The target is a SinR family protein from Prevotella.

Target sequence: MNKLFIISYDLNSIDKDYNGLYQAIKELAPNAWKHPLESLWCISVDENYTANMIFEKLKQAIDSDDRLFIVDITKADRQGWLARDFWSWIKEL

Starting minibinder sequence: MSQEERVKRRLKELRVLILTRVKDRQERLDLLSALYDALVGFYDFQSAMRKARAAGAGGAVIEEIYRMLDAVEASLDRIEAGVRAN

This is the structural model for those sequences.
Amino acid sequence: MNKLFIISYDLNSIDKDYNGLYQAIKELAPNAWKHPLESLWCISVDENYTANMIFEKLKQAIDSDDRLFIVDITKADRQGWLARDFWSWIKEL
Amino acid sequence: MSQEERVKRRLKELRVLILTRVKDRQERLDLLSALYDALVGFYDFQSAMRKARAAGAGGAVIEEIYRMLDAVEASLDRIEAGVRAN
């Protein structure tokens, strides 16, 4: 049974190249990701992943001044105002 | 202006237009999500280009990578049409 995580971040500059972080996220879940908010991704990963394992992979792609927050939402109550394609994707997981 | 510079400029401009011109909340959310996907595609292009140049790739490989940028620009065209329809 796969786990569903949100990855939220606050990068210090609009001019900052987010590419490294984006590629690191896609390496975790190359075919099972959505980017519904400017600073938030949602990924589906193998059940053996923990928030700490994801954090350790992603921190290599950011600077020490950047902020990063990761939450397992597999069994969490969820609601929000997001794009329709995101909710469709969630329902099919 | 290179295609890369144009796409970067359009990403910034469309973000502003979506936030200021698209009044329907759901349509605005859908268009922003499409824009964030386009940004992912733009970064994929940059990453592929950087790797190809480091490997000394030939012109045919470089042209193939530019097809990724074409796909991003097609996505931006669809987003822009969505903004104009609102």

Nothing here is measured experimentally: all structures and binding effects are computational predictions.

The first variant carries p.Gln26Asn in binder helix 2, where Gln26 hydrogen-bonds to the backbone of target Leu82 and rests against target Arg84. With this substitution included, the binder is predicted to fall far short of the starting design, which remains the current lead. No reliable bound arrangement emerges. Asparagine keeps the amide but is one methylene shorter, so it probably cannot reach the same backbone partner.

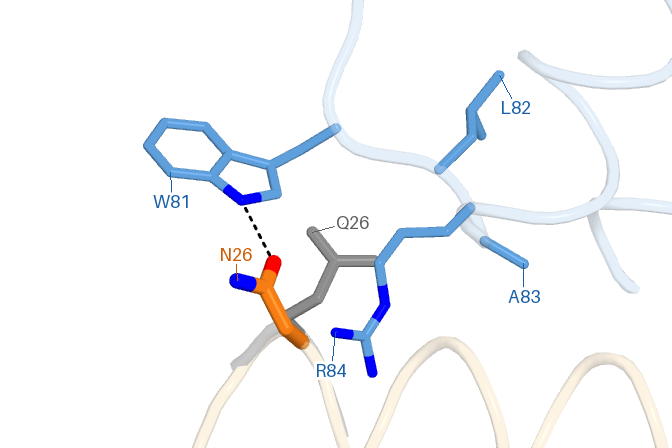
Binder p.Gln26Asn beside target Leu82 and Arg84, with the old side chain in gray, the new one in orange and target residues in blue. Dashes in these pictures mark polar contacts in a single prediction; the text counts only contacts that most of the models share.

The next variant combines p.Leu29Ala, p.Ser33Met and p.Tyr43Ser along helix 2. Binder Leu29 contacts target Trp81 and Leu82, while binder Ser33 only grazes target His35, Pro36, Ala83 and Asp85. Binder Tyr43 lies against target Tyr18, Asn19 and Tyr22, hydrogen-bonding to the first two. The combination boosts predicted affinity and becomes the current lead. Met33 packs against the residues that serine grazed, plus target Phe86. Ala29 retains target Leu82, and Ser43 touches target Tyr22 and hydrogen-bonds to target Asn19 and Gln23. Methionine plausibly fills an underused patch, although its contribution is not isolated.

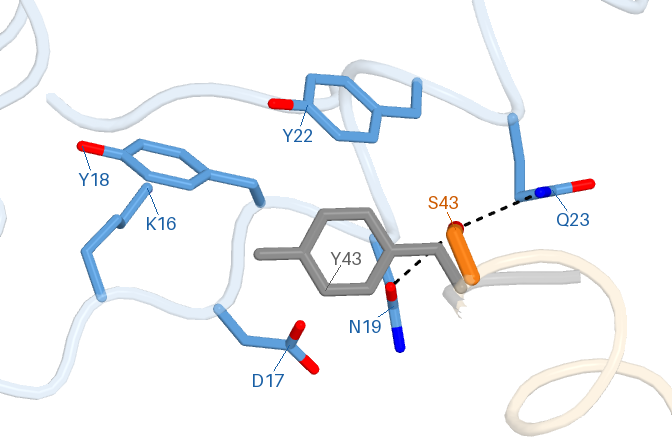
Binder p.Tyr43Ser with target Tyr18, Asn19, Tyr22 and Gln23.

Substitutions p.Met33Asp and p.Arg67Glu replace that methionine and a helix 3 arginine with no lasting target contact. Their predicted effect on binding is strongly unfavorable, and neither is kept. The complex cannot be modelled with confidence. Aspartate would give up nonpolar packing and put a negative charge near target Asp85, making position 33 the likelier cause.

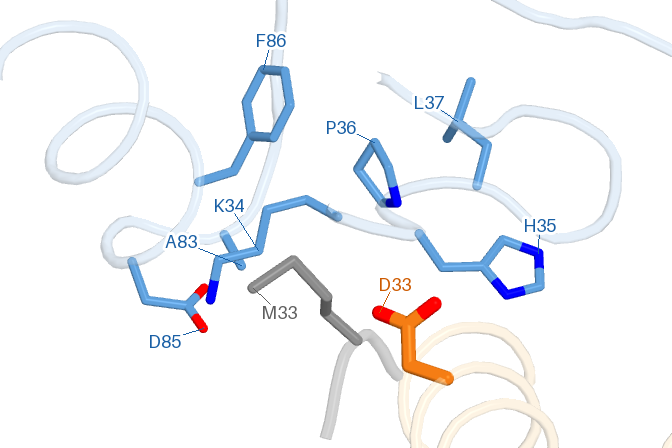
Binder p.Met33Asp with target His35, Pro36, Ala83, Asp85 and Phe86.

Another variant pairs p.Tyr36Trp with p.Asp44Glu. Binder Tyr36 covers the target loop from His35 to Glu38, and binder Asp44 forms a hydrogen bond with target Gln23 and a salt bridge with target Lys26. When you put both into the binder, predicted affinity rises, giving a new current lead. Trp36 contacts target His35, Leu37 and Glu38, while Glu44 keeps both polar links and also packs against target Gln23. Among other shifts, binder Arg50 gains a salt bridge to target Asp17, and binder Val40 trades target Lys26 and Trp33 for Tyr22. The broader ring, the longer acid or both may seat the helix better.

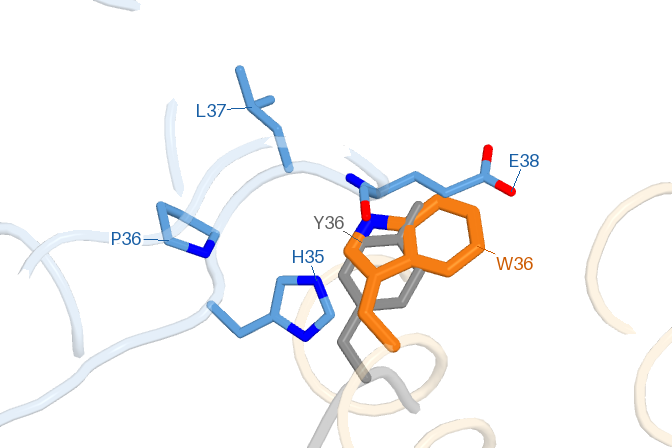
Binder p.Tyr36Trp with target His35, Pro36, Leu37 and Glu38.

Next come p.Met33Glu, p.Val40His and p.Glu44Asp. In the binder, Met33 occupies the patch around target Pro36 and Asp85, Val40 meets target Tyr22 and Trp41, and Glu44 engages target Gln23 and Lys26. Compared with the current lead, this variant produces much looser predicted binding and is dropped. Its placement on the target is uncertain. Earlier designs accommodate Asp44, so suspicion falls on the acid near target Asp85 and the larger, polar histidine against the aromatic rings.

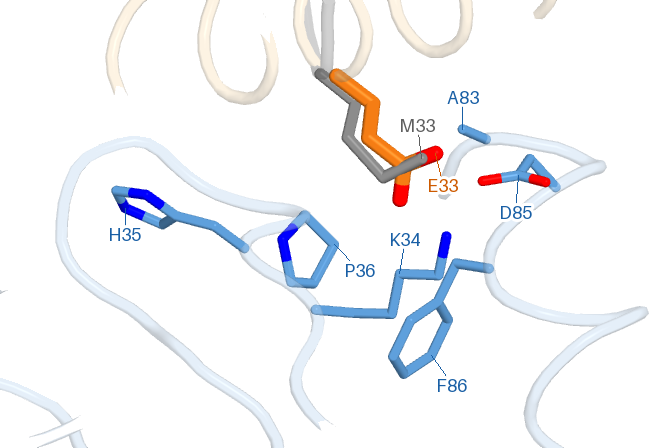
Binder p.Met33Glu with target His35, Pro36, Asp85 and Phe86.

The pair p.Ala29Leu and p.Val40Tyr alters binder Ala29, which touches target Leu82, and binder Val40, against target Tyr22 and Trp41. As long as both are included, the binder is expected to underperform the current lead by a wide margin, so they are set aside. No dependable complex is obtained. Leu29 fits in the starting design, which suggests that tyrosine crowds a space suited to valine.

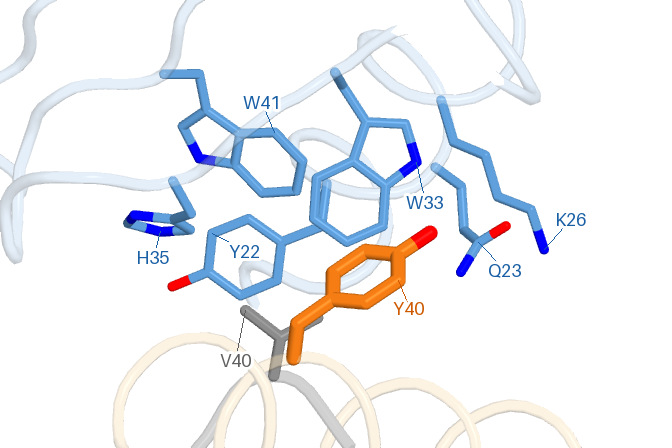
Binder p.Val40Tyr with target Tyr22, Lys26, Trp33 and Trp41.

Substitution p.Glu63Ala removes an acid from binder helix 3 that has no persistent target partner. It spares predicted affinity, and the current lead is unchanged. Ala63 makes no stable contact either, consistent with a position outside the interface.

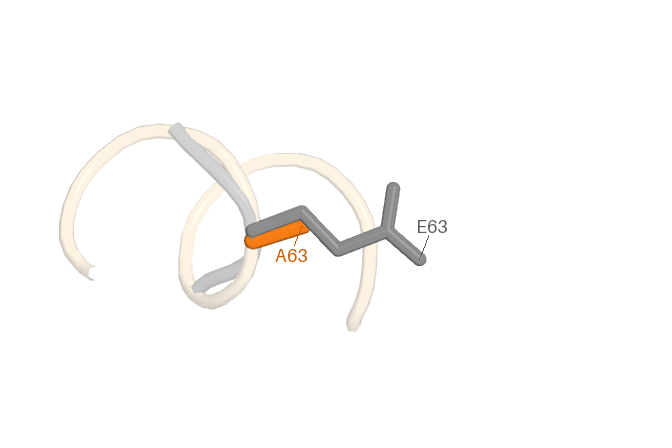
Binder p.Glu63Ala, with no target residue near enough to draw.

The following variant carries p.Gln26Phe, p.Glu27Ala and p.Arg50Ala. Binder Gln26 bonds to the target Leu82 backbone, while binder Glu27 and Arg50 form salt bridges with target Arg84 and Asp17, respectively. The computed effect on binding is strongly unfavorable, and the set is discarded. Phe26 lies against target Trp81 and Arg84, but the hydrogen bond and both salt bridges are gone. Aromatic packing apparently cannot make up for these combined polar losses.

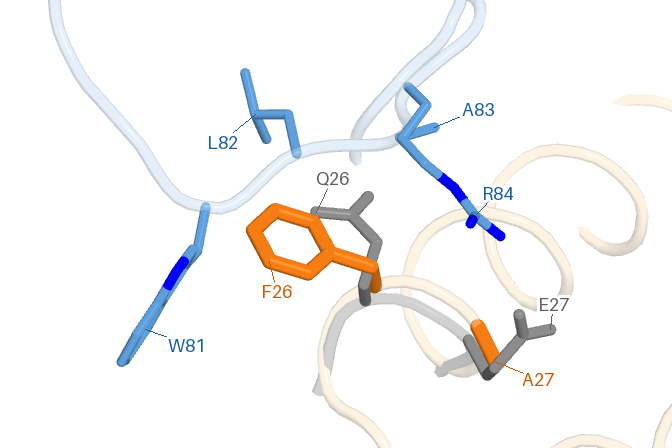
Binder p.Gln26Phe and p.Glu27Ala with target Trp81, Leu82 and Arg84.

Substitution p.Arg50Lys changes only the binder arginine paired with target Asp17. When you put it into the binder, predicted affinity holds, and the current lead keeps Arg50. Lys50 has no lasting target contact despite its positive charge, so this salt bridge probably contributes little.

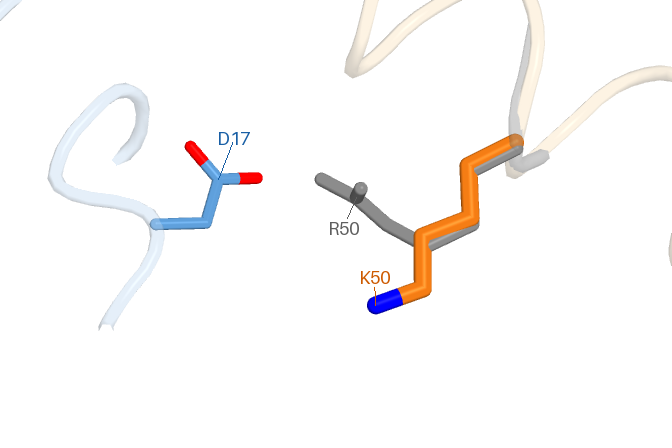
Binder p.Arg50Lys with target Asp17.

Substitutions p.Gln26His and p.Glu44Phe put rings in place of the binder amide facing target Leu82 and Arg84 and the binder acid facing target Gln23 and Lys26. Relative to the current lead, they produce far looser modelled binding and are not retained. The binder finds no well-defined position. Histidine may miss the backbone hydrogen bond, and phenylalanine cannot form a salt bridge, so either could be responsible.

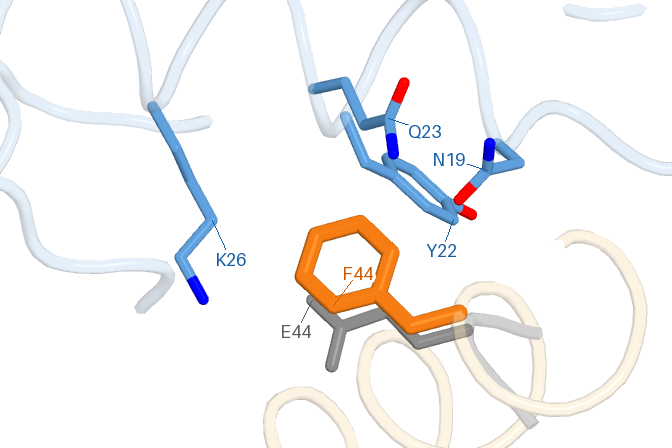
Binder p.Glu44Phe with target Asn19, Tyr22, Gln23 and Lys26.

In binder helix 1, p.Leu17Gln replaces a leucine with no sustained target contact. With it included, the binder is predicted to track the current lead closely, and Leu17 stays. Glutamine also leaves the target unengaged, which may be why the added polarity matters little.

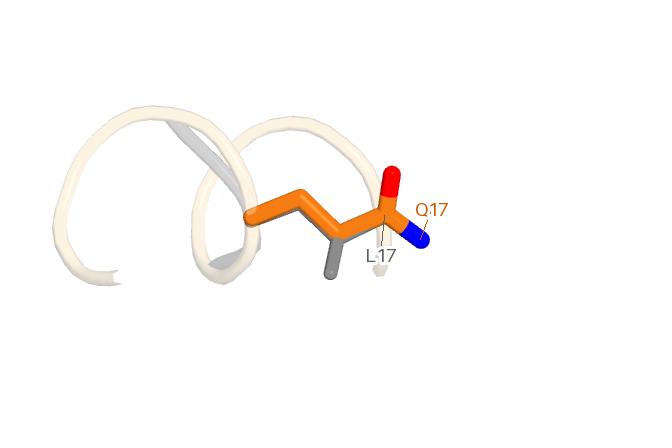
Binder p.Leu17Gln, with no target residue within drawing range.

Substitution p.Val40Ser places a small hydroxyl side chain where binder Val40 meets target Tyr22 and Trp41. It severely compromises predicted affinity and is not adopted. Ser40 loses the aromatic contacts and hydrogen-bonds to target Lys26, while binder Glu44 loses its polar links to target Gln23 and Lys26. Valine therefore seems to provide nonpolar packing while leaving the neighboring polar network undisturbed.

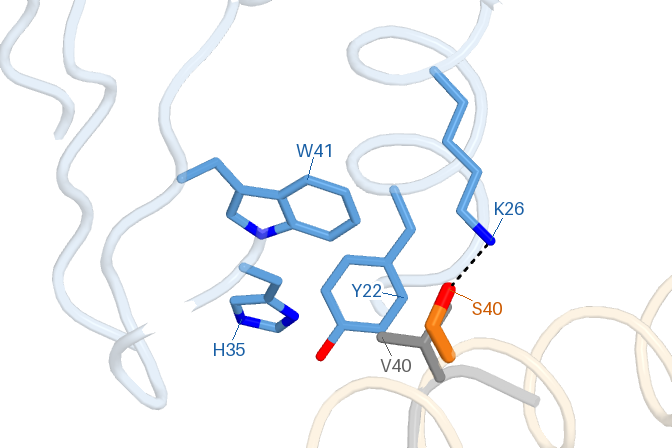
Binder p.Val40Ser with target Tyr22, Lys26, His35 and Trp41.

Substitution p.Ala34Pro affects a binder helix 2 alanine that makes no regular contact with the target. Its predicted effect on binding is favorable, and this variant becomes the current lead. Pro34 gains no target partner, and binder Asp30 stops packing against target Ala83. The contacts do not explain the improvement, and proline usually strains a helix.

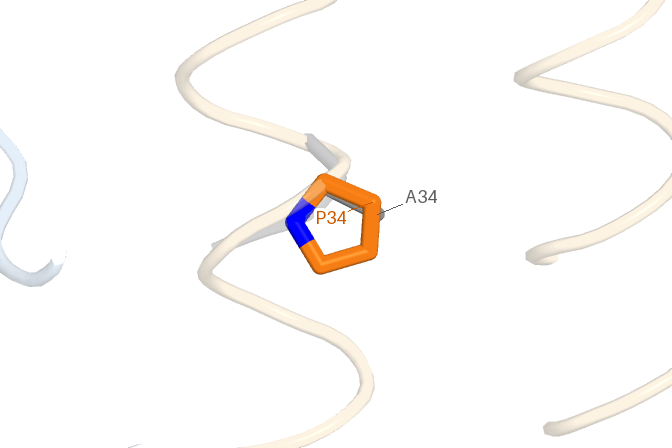
Binder p.Ala34Pro, with no target residue close enough to show.

The next pair is p.Ala29Gly and p.Glu44Ile, at the binder residues that contact target Leu82 and target Gln23 and Lys26, respectively. When you introduce both, predicted affinity falls sharply, so the current lead stands. Gly29 only brushes target Ala83, and Ile44 makes little contact with target Asn19, Gln23 and Lys26. A new hydrogen bond from binder Ser47 to target Asp17 does not compensate. Losing the glutamate's interactions is a likely cost, and glycine may also loosen the helix.

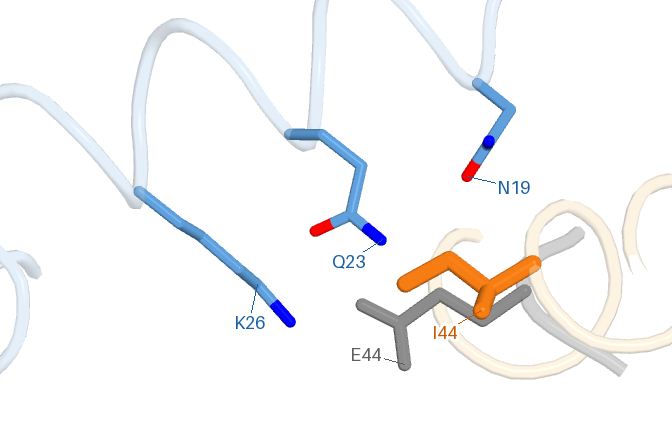
Binder p.Glu44Ile with target Asn19, Gln23 and Lys26.

Another variant joins p.Arg15Asn to p.Gln26Leu. Binder Arg15 reaches from helix 1 to form a salt bridge with target Glu38, and binder Gln26 bonds to the target Leu82 backbone. Against the current lead, the pair produces much weaker predicted binding and is left out. No trustworthy binding geometry results. Asparagine lacks the charge and leucine lacks a side-chain donor, so both interactions are probably lost.

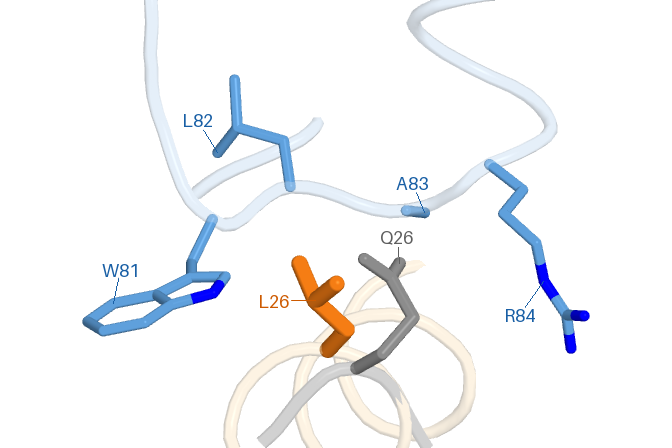
Binder p.Gln26Leu laid onto the earlier design's pose, with target Trp81, Leu82 and Arg84.

Substitutions p.Asp30Ser and p.Arg50Asn neutralize two binder charges. Asp30 holds target Arg84 through both a salt bridge and a hydrogen bond to its backbone, while Arg50 pairs with target Asp17. As long as both substitutions are present, the binder is expected to bind far less well than the current lead, which is retained. The bound arrangement is unresolved. Since p.Arg50Lys loses its salt bridge without evident cost, the loss of Asp30 is the more plausible cause.

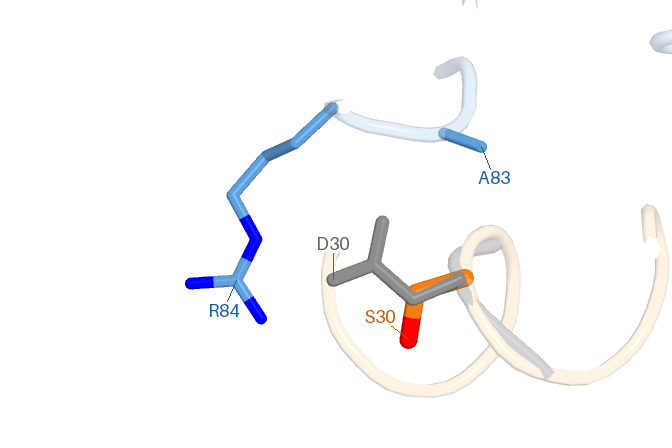
Binder p.Asp30Ser laid onto the earlier design's pose, with target Ala83 and Arg84.

A further variant combines p.Glu44Asn, p.Ser47Gln and p.Arg50Glu. In the binder, Glu44 engages target Gln23 and Lys26, Ser47 touches target Asn19, and Arg50 pairs with target Asp17. The trio greatly compromises predicted affinity and is not carried forward. Asn44 and Gln47 both hydrogen-bond to target Asn19, and binder Ser43 bonds to target Asp17, but both salt bridges disappear. The new bonds apparently cannot replace the old network, and Glu50 may also repel target Asp17.

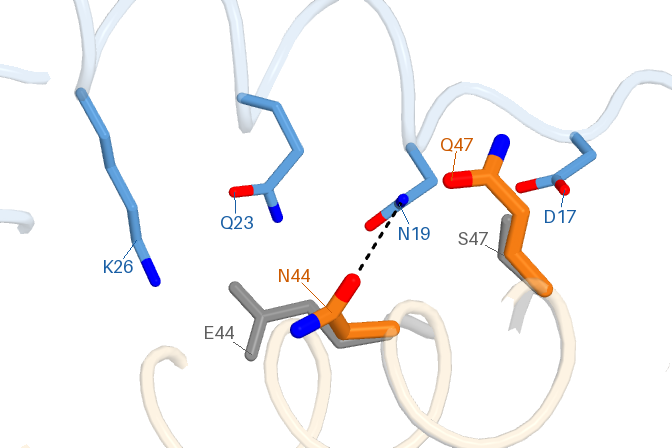
Binder p.Glu44Asn and p.Ser47Gln with target Asp17, Asn19, Gln23 and Lys26.

The best design overall carries p.Leu29Ala, p.Ser33Met, p.Ala34Pro, p.Tyr36Trp, p.Tyr43Ser and p.Asp44Glu. It is predicted to bind far better than the starting design, with a confidently modelled interface.

Final sequence: MSQEERVKRRLKELRVLILTRVKDRQERADLLMPLWDALVGFSEFQSAMRKARAAGAGGAVIEEIYRMLDAVEASLDRIEAGVRAN

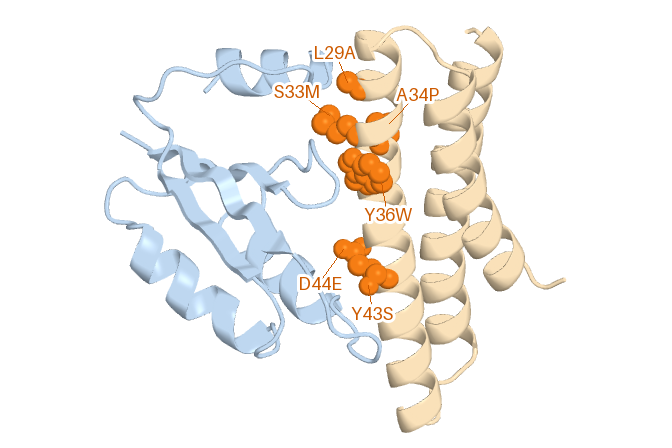
The whole final complex, with the target in pale blue, the binder in pale orange and side chains that differ from the start as orange spheres.

The predictions favor a binder that presents helix 2 with a nonpolar center and polar anchors on either side. At one end, binder Gln26 and Asp30 bond to the target backbone at Leu82 and Arg84, and binder Glu27 and Asp30 complement that arginine's charge. In the center, the favored binder residues are a long nonpolar Met33 near target Pro36 and Phe86, an aromatic Trp36 on the target His35 to Glu38 loop, and a compact Val40 against target Tyr22 and Trp41. Beyond these, binder Glu44 supplies an acid for target Gln23 and Lys26, and from helix 1, binder Arg15 pairs with target Glu38.

Single substitutions support binder Gln26, Val40 and, for unclear reasons, Pro34, while the other preferences are inferred from combined changes. Small residues at binder positions 29 and 43 are accommodated, and positions 17, 50 and 63 tolerate the single substitutions tried. The predictions argue against replacing Gln26 or Val40, placing an acid at position 33, or removing the acids at positions 30 and 44.